# A nanobody interface with a DUF1425 protein

## The starting complex

The starting design is a 124-residue nanobody (VHH) that lays its three binding loops across the strands and neighbouring loops of its target, a DUF1425 domain-containing protein from Bacteroidota. All structures and outcomes here are computed rather than measured, with each effect drawn from a comparison of predicted interfaces.

Target sequence: MKTIKKIAIIGVVVLMTSCSTTANFPISEVTPAADITASYEKQGASDYLVTITANNLADSERLNPPKKYYIIWAVSSAGDIKNVGRFDQENARISTYQASFPFKPTEIFITAEDKDDLRKPIGVEISRTKI

Starting nanobody: QVQLQESGGGLVQPGGSLRLSCAASGFPFSTAVMSWVRQAPGEGREWVSGINIGGGNTDYADSVKGRFTIARDNVKNTLYLLMDSLKSDDTAVYYCAKTYYFDSPRALEYINSWGQGTQVTVSS

Co-folded model of the target and the binder:
């Protein structure tokens, strides 16, 4: 009886030590087969780990018109829009992105672009989510 | 408090090799995008190389591509720069940098923490 209560308390504490927020991107008219999710988790005083997973995201060169890159953009609470890079492709079906940001993102969105070093998005928006 | 400590610099002859190390603490190293930046005497800072958190994506400045290799050990919290075929133009202070954008000449804009630097001198 005492051991069961201690285990239950410890179990609740362990569950409460994992804090993350997950958002689903709306289905894109541009890439309707893709399932894209984003999550963030606070790490330390000012860092936020952002993870984005895209299942069945078609190669950007298969878009009409074809594009060279999918670019990931993060929006700060001050409204600053930052180019935060591209997906790593795990295989033909799964693309992933993970990085630690020095700010809490309020939105993440993805565009298809012909250049990967853009300061502002100019290509077609794939999808956008608040997080 | 982010702490980045570079080491492994020194004097080397042209054609020689060096391995730079950067010991990281005060943040979850395995979730940070990392880069190397250098500053030659009398010049501005130049981005050298970047690596994503998993190590699967790397990028290099054209001036070092094919000669330098960036690597990371997420167990030891250490960033490396393996420098081969060194030239006098590689003489600089080399900095380890924490960032969230690992490729492109614009990578300097995304650096949020710097190390103290380690001197590399290439001369005969």
């Amino acid at each position: 009886m005492k051991t069961i209560k201690k285990i239950a308390i410890i179990g609740v504490v362990v569950l409460m030590t994992s804090c993350s927020t997950t958002a689903n991107f709306p289905i894109s008219e541009v890439t309707p087969a893709a399932d894209i999710t984003a999550s963030y988790e606070k790490q330390g005083a000012s860092d936020y780990l952002v993870t984005i997973t895209a299942n069945n995201l078609a190669d950007s060169e298969r878009l009409n018109p074809p594009k060279k890159y999918y670019i990931i953009w993060a929006v700060s609470s001050a409204g600053d829009i930052k180019n935060v890079g591209r997906f790593d492709q795990e295989n033909a079906r799964i693309s992933t992105y993970q990085a630690s940001f020095p700010f809490k993102p309020t939105e993440i969105f993805i565009t298809a672009e012909d250049k990967d070093d853009l300061r502002k998005p100019i290509g077609v928006e794939i999808s956008r989510t608040k997080i | 408090q982010v702490q980045l400590q570079e080491s492994g610099g020194g004097l080397v002859q042209p054609g020689g090799s060096l391995r730079l190390s950067c010991a990281a603490s005060g943040f979850p190293f395995s979730t940070a995008v990392m880069s190397w930046v250098r500053q030659a005497p009398g010049e501005g800072r130049e981005w050298v190389s970047g690596i994503n958190i998993g190590g699967g994506n790397t990028d290099y400045a054209d001036s070092v591509k094919g000669r330098f290799t960036i690597a990371r050990d997420n167990v030891k919290n250490t960033l490396y720069l393996l420098m081969d075929s060194l030239k006098s133009d590689d003489t600089a202070v080399y900095y380890c940098a924490k960032t969230y954008y690992f490729d492109s000449p614009r990578a300097l804009e995304y650096i949020n923490s710097w190390g103290q630097g380690t001197q590399v001198t290439v001369s005969s």

Numbering runs sequentially along each chain and follows no antibody scheme. In the nanobody's CDR1, T31 lies against target Q43 and L49 and pairs its backbone with that of target S100. In CDR2, N52 and N57 hydrogen-bond to target D88, while I53 rests on target Q98.

CDR3 brings Y100, Y101 and Y110 against the target segments K82 to G85 and F101 to F103. Its K98, D103 and E109 form salt bridges with target D47, R86 and R119, respectively. Like charges also meet, with binder D103 near target D116 and binder R106 near target R119.

Each round applies its mutations to the best design so far.

## The strand face and the CDR3 tyrosines

Round 1 tests I53L in CDR2; relative to the starting design, binding is predicted to deteriorate. Isoleucine rests on target Q98, whereas the leucine variant cannot be placed reliably, so its contacts are unknown. The two side chains are equal in size but branch at different carbons, which suggests that shape matters here. I53 stays.

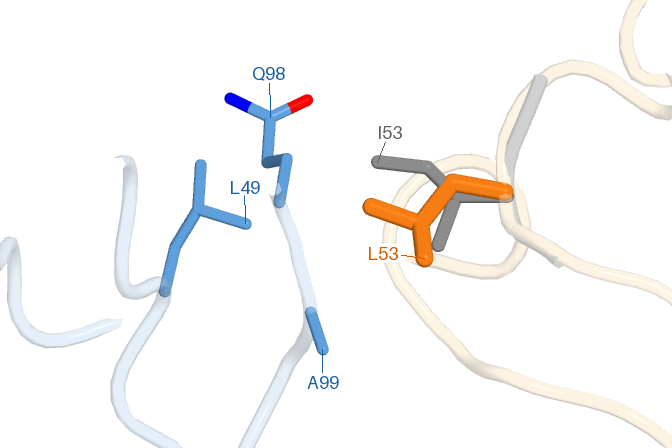
I53L is laid onto the earlier design's pose, with the old side chain in gray, the new one in orange, and target L49, Q98 and A99 in blue. Only one of the repeated predictions is pictured each time, with dashes for its possible hydrogen bonds; only those that persist from model to model count as bonds in the text.

In round 2, the variant with P28T and Y100L shows a predicted loss in affinity. Binder P28 only grazes target Q43, but Y100 lies against a hydrophobic patch of target V84, F101, P102 and F103. Leucine may cover that patch less well than a broad ring does. With no dependable pose and two simultaneous changes, this round cannot assign the loss, and neither mutation is kept.

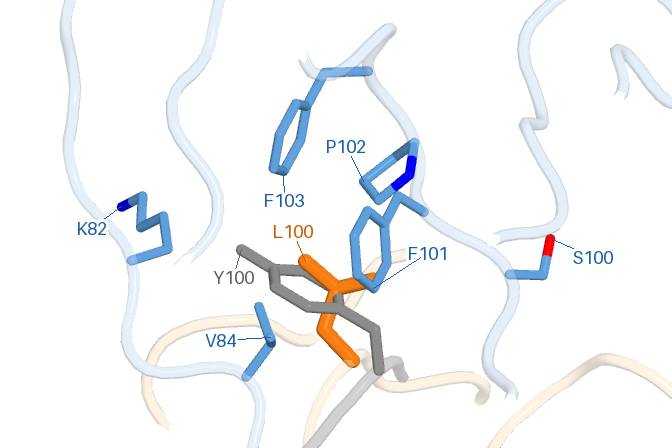
Y100L is overlaid on the earlier pose beside target V84, F101, P102 and F103.

In round 3, K98H and Y101V together are expected to weaken binding. Binder K98 pairs with target D47, while Y101 lies along target N83, V84 and G85 and hydrogen-bonds to the backbone of target D116. Histidine is shorter than lysine and mostly uncharged, and valine has neither ring nor hydroxyl. Either change could be costly, though the variant's placement is too uncertain to tell. Both are dropped.

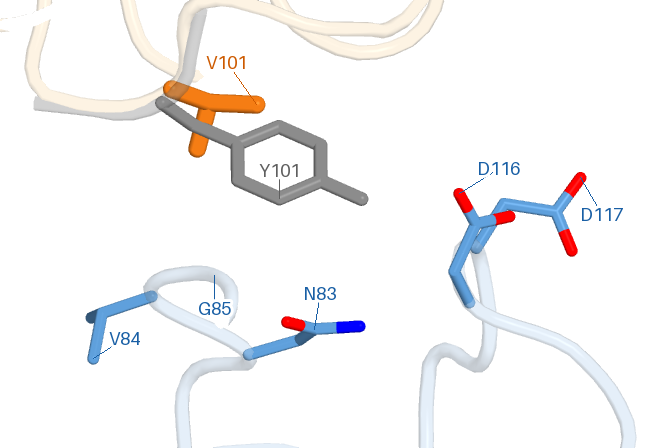
Y101V is superimposed on the earlier pose near target N83, V84, G85 and D116.

Round 4 combines T31L with I53L; against the best design so far, modelled binding deteriorates. Binder T31 touches target L49 and hydrogen-bonds to target Q43, a bond that a leucine side chain cannot make. No trustworthy pose emerges, however, and I53L is already unfavorable alone, so the effect of T31L remains open. The pair is set aside.

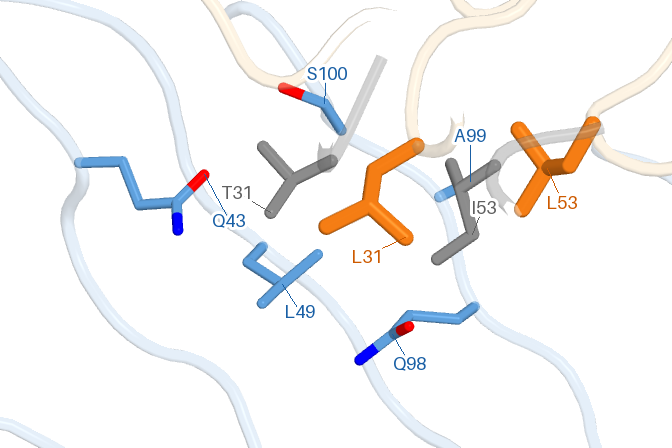
T31L and I53L appear with target Q43, L49, Q98, A99 and S100.

The round 5 variant, Y100W, gives a computed loss in affinity. Tryptophan might seem a natural partner for the hydrophobic patch around target F101 and F103 that tyrosine occupies, yet the variant has no well-defined pose. Its larger ring system may not fit the available space, which would mean that aromatic character alone is insufficient. Y100 is retained.

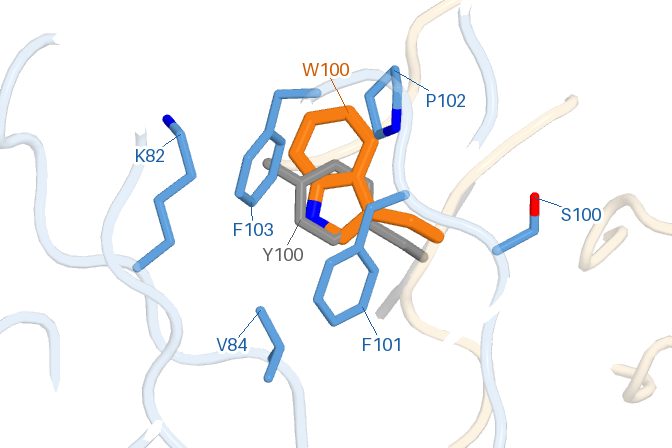
Y100W is shown among target K82, V84, F101, P102 and F103.

In round 6, Y100W with Y110A is predicted to weaken binding. Binder Y110 leans on target K82 and hydrogen-bonds to the backbone of target N83, and alanine lacks both the reach and the hydroxyl for that role. The new contacts are unresolved, and Y100W alone already does worse, so no separate cost can be assigned to Y110A. Neither is carried forward.

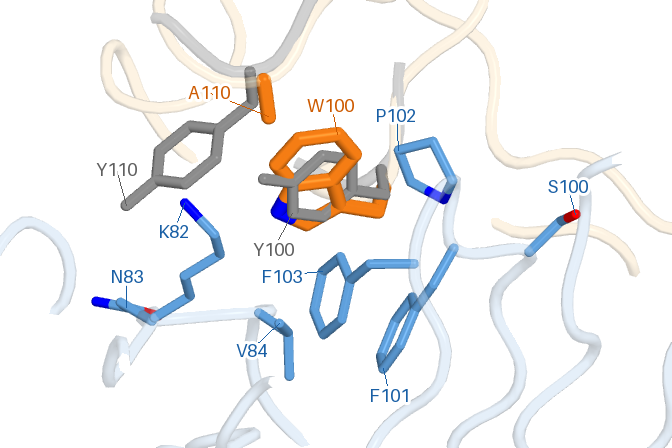
Y100W and Y110A are drawn with target K82 to V84 and S100 to F103.

Round 7 introduces S104Y and Y110H; relative to the best design so far, predicted binding declines. Binder S104 only brushes target D117, and a tyrosine there adds considerable bulk. Histidine keeps a ring at binder position 110 but may fall short of the target N83 backbone. Without a reliable pose, both explanations are conjecture, and the starting design remains in place.

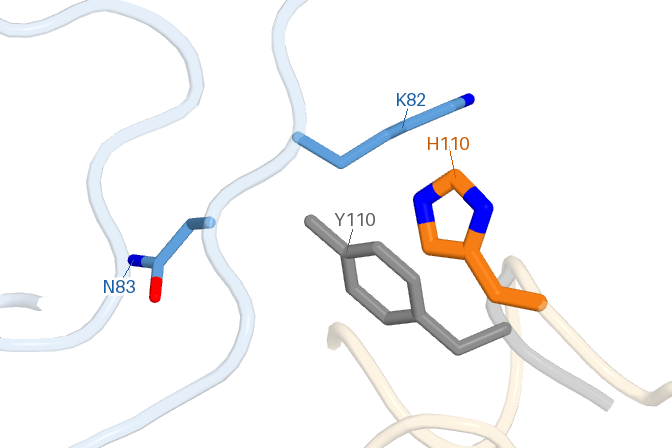
Y110H is laid onto the earlier pose next to target K82 and N83.

## CDR3 at the acidic loop and the hydrophobic patch

In round 8, variant P105R shows a predicted gain in affinity. Proline makes no lasting contact with the target, whereas arginine lies against target D117 and forms a salt bridge with it. A long, positive side chain suits a loop bearing adjacent aspartates, and this pairing probably explains the gain. Elsewhere, binder N57 loses its hydrogen bond to target D88. P105R is carried forward.

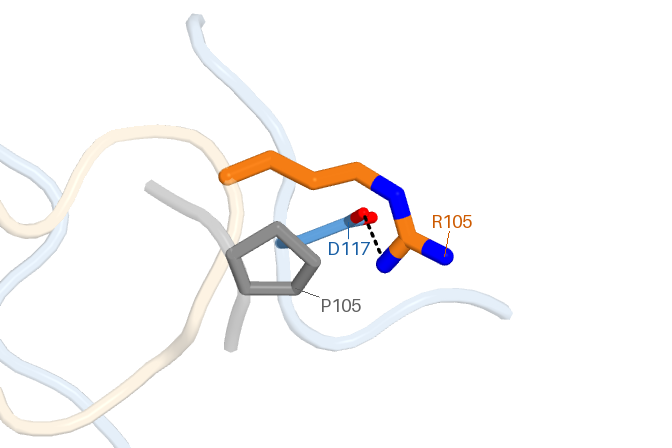
P105R is shown with target D117.

In round 9, T99E and Y100Q are expected to weaken binding sharply. Binder T99 scarcely meets target S100, while Y100 now touches target K82 as well as the hydrophobic patch. Glutamine puts a polar amide in place of that ring, and glutamate adds a negative charge beside binder K98, the partner of target D47. Either could disturb the interface, but the variant cannot be positioned with confidence. Both are discarded.

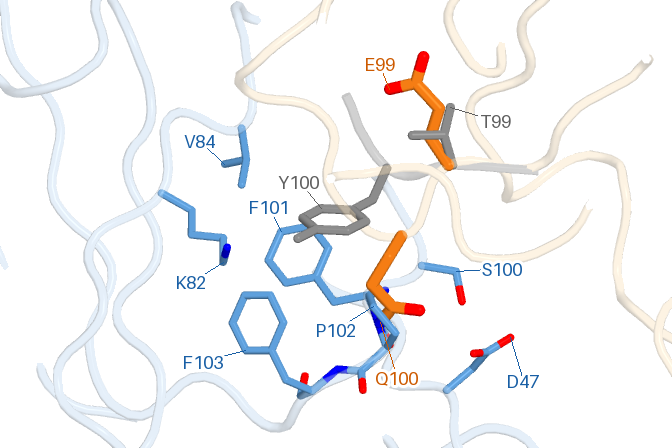
T99E and Y100Q are overlaid on the earlier pose with target D47, K82, V84 and S100 to F103.

## CDR1 and CDR2 along the strands

Round 10 tests N57I; compared with the best design so far, modelled binding deteriorates greatly. Binder N57 by now makes only glancing contact with target F87 and D88, and the isoleucine variant yields no dependable pose. A branched hydrophobic group may be unwelcome beside an aspartate, but the contacts do not explain so large a loss. N57 stays.

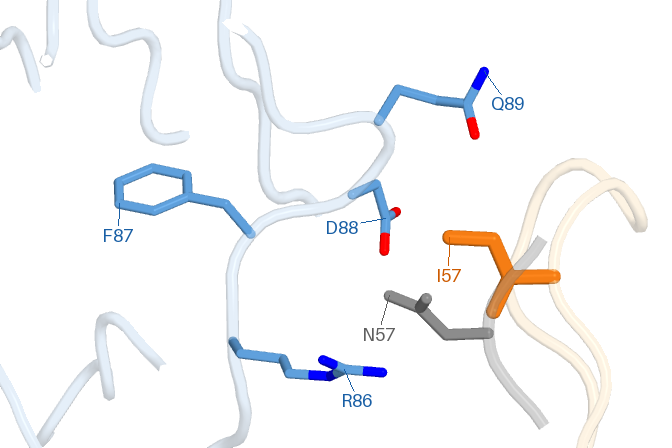
N57I appears beside target R86, F87, D88 and Q89.

The round 11 variant, carrying T31L and R105I, shows a large computed loss in affinity. Isoleucine cannot preserve the salt bridge from binder R105 to target D117. Leucine also adds bulk where binder T31 meets target L49 and the backbone of target S100. The variant's contacts are uncertain and neither mutation is tested alone, so their shares of the loss are unknown. Both are rejected.

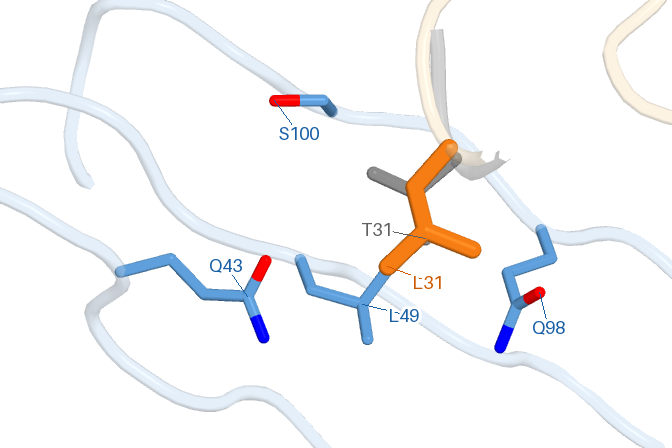
T31L is drawn with target Q43, L49, Q98 and S100.

In round 12, I53G is predicted to strengthen binding. Glycine gives up the packing against target Q98 and makes no steady contact of its own, while binder T31 gains a hydrogen bond to target S100. Removing the side chain may let the neighbouring loops settle more comfortably on the strand. A cramped site would also fit the poorer result with leucine in round 1. I53G joins P105R in the best design so far.

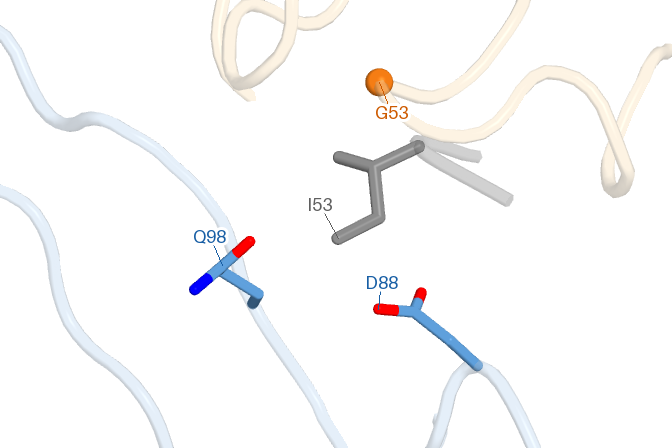
I53G is shown with target D88 and Q98.

Round 13 tests P28A; relative to the best design so far, predicted binding is essentially unchanged. In this design binder P28 rests against target Q43, and alanine only skims it. That packing therefore appears to contribute little, as does the rigidity of the proline ring. The mutation is not adopted.

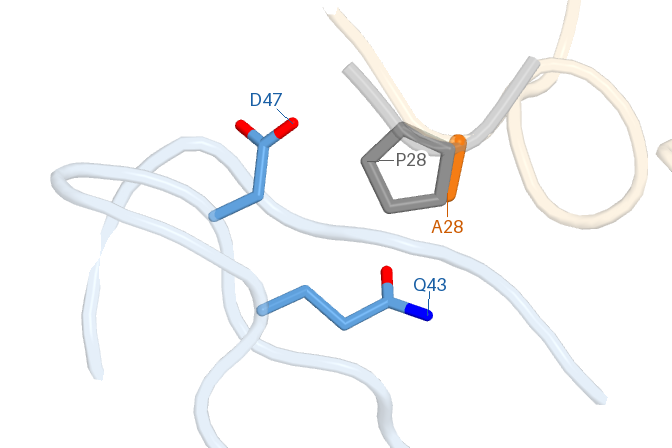
P28A appears near target Q43 and D47.

## CDR3 and CDR1 on the strand face

In round 14, variant Y101N gives a large predicted loss in affinity. Tyrosine spans target N83, V84 and G85, whereas asparagine packs only against V84 and hydrogen-bonds to the backbone of N83. Because target G85 has no side chain, a flat ring can lie close along this strand, and a small amide probably cannot replace that coverage.

The effects spread across the interface. Binder T31 loses its backbone pairing with target S100, and binder D103 comes near the like charge of target D116. Binder N57 gains a hydrogen bond to the target D88 backbone and binder R106 gains contact with target D117, but these evidently do not compensate. Y101 is retained.

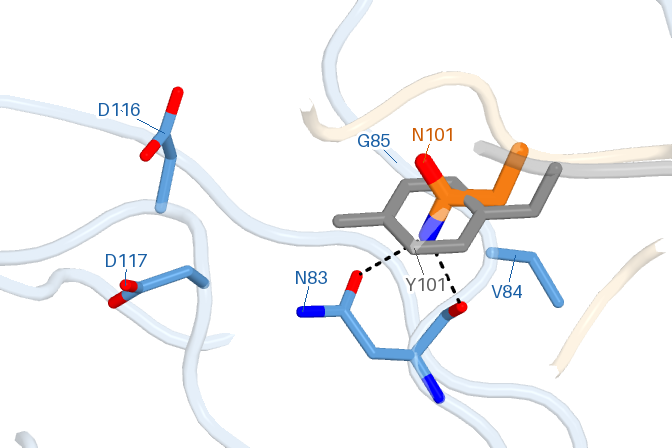
Y101N is drawn with target N83, V84, G85, D116 and D117.

In round 15, P28L and V33L together are expected to strengthen binding. Binder L28 touches target Q43 more lightly than proline does. Binder V33 has no persistent target contact, but the longer L33 reaches target A99, whose small methyl group leaves room for a hydrophobic partner. This new packing is a plausible source of the gain, although neither mutation is isolated. Both are carried forward, despite the loss of the hydrogen bond that binder T31 acquires in round 12.

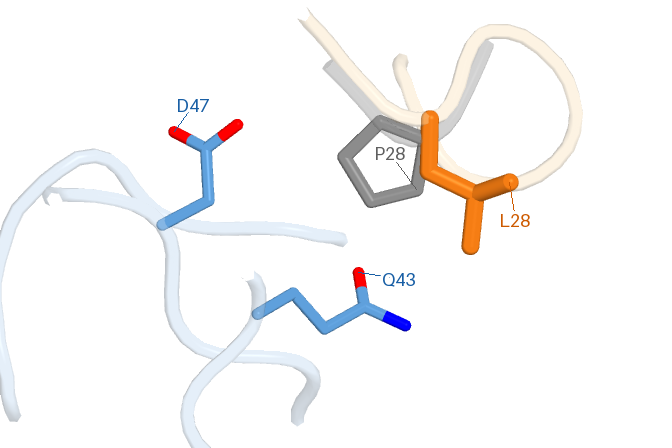
P28L is shown beside target Q43 and D47.

Round 16 tests Y100L alone; against the best design so far, computed binding deteriorates severely. Tyrosine covers target V84, F101, P102 and F103, and the leucine variant has no reliable placement. Unlike round 2, this comparison ties the loss to a single position. Taken with the tryptophan result, it suggests that the patch selects for the size and flat shape of tyrosine as well as for hydrophobic surface. Y100 stays.

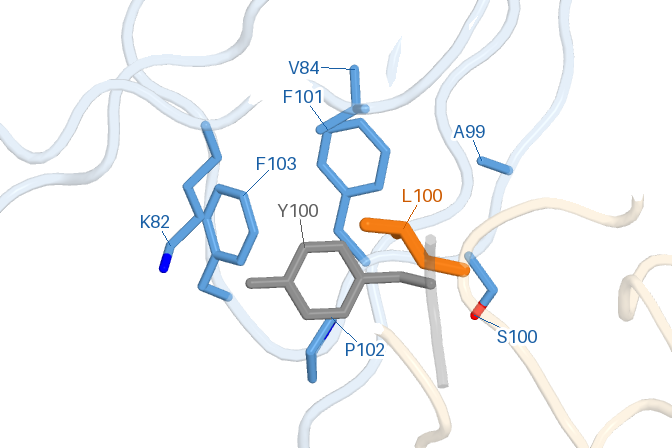
Y100L appears among target K82, V84, F101, P102 and F103.

## The whole interface

The best design overall is the round 15 variant, which carries P28L, V33L, I53G and P105R. It is predicted to bind far better than the starting design, and its interface is modelled with confidence.

Final nanobody: QVQLQESGGGLVQPGGSLRLSCAASGFLFSTALMSWVRQAPGEGREWVSGINGGGGNTDYADSVKGRFTIARDNVKNTLYLLMDSLKSDDTAVYYCAKTYYFDSRRALEYINSWGQGTQVTVSS

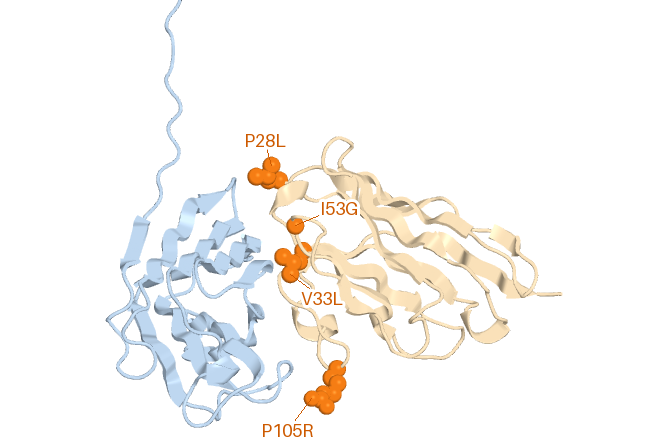
The whole final complex is shown with the target in pale blue, the binder in pale orange, and the side chains that differ from the start as orange spheres.

The predictions favor a binder built around its CDR3 tyrosines. Y100 covers the hydrophobic patch of target V84, F101, P102 and F103, while Y101 lies along target N83 to G85 and hydrogen-bonds to N83 and the D116 backbone. Single mutations support the importance of both. Binder Y110 on target K82 and N83, and binder T31 on target Q43, L49 and S100, also look worth keeping, although they are only ever changed alongside other residues.

Around this core, the predictions favor positive side chains opposite the target's aspartates: R105 for target D117 and, on less direct evidence, K98 for target D47. They also favor glycine at binder position 53 and asparagine over isoleucine at 57. Leucine at binder position 33 reaches target A99 and is favored in combination with leucine at 28, a position that also tolerates alanine.

The changes to avoid in the binder are leucine or tryptophan at 100, a small polar replacement such as asparagine at 101, leucine at 53 and isoleucine at 57. Hydrophobic bulk alone does not improve predicted binding, and the target appears to reward it only where the side chain fits.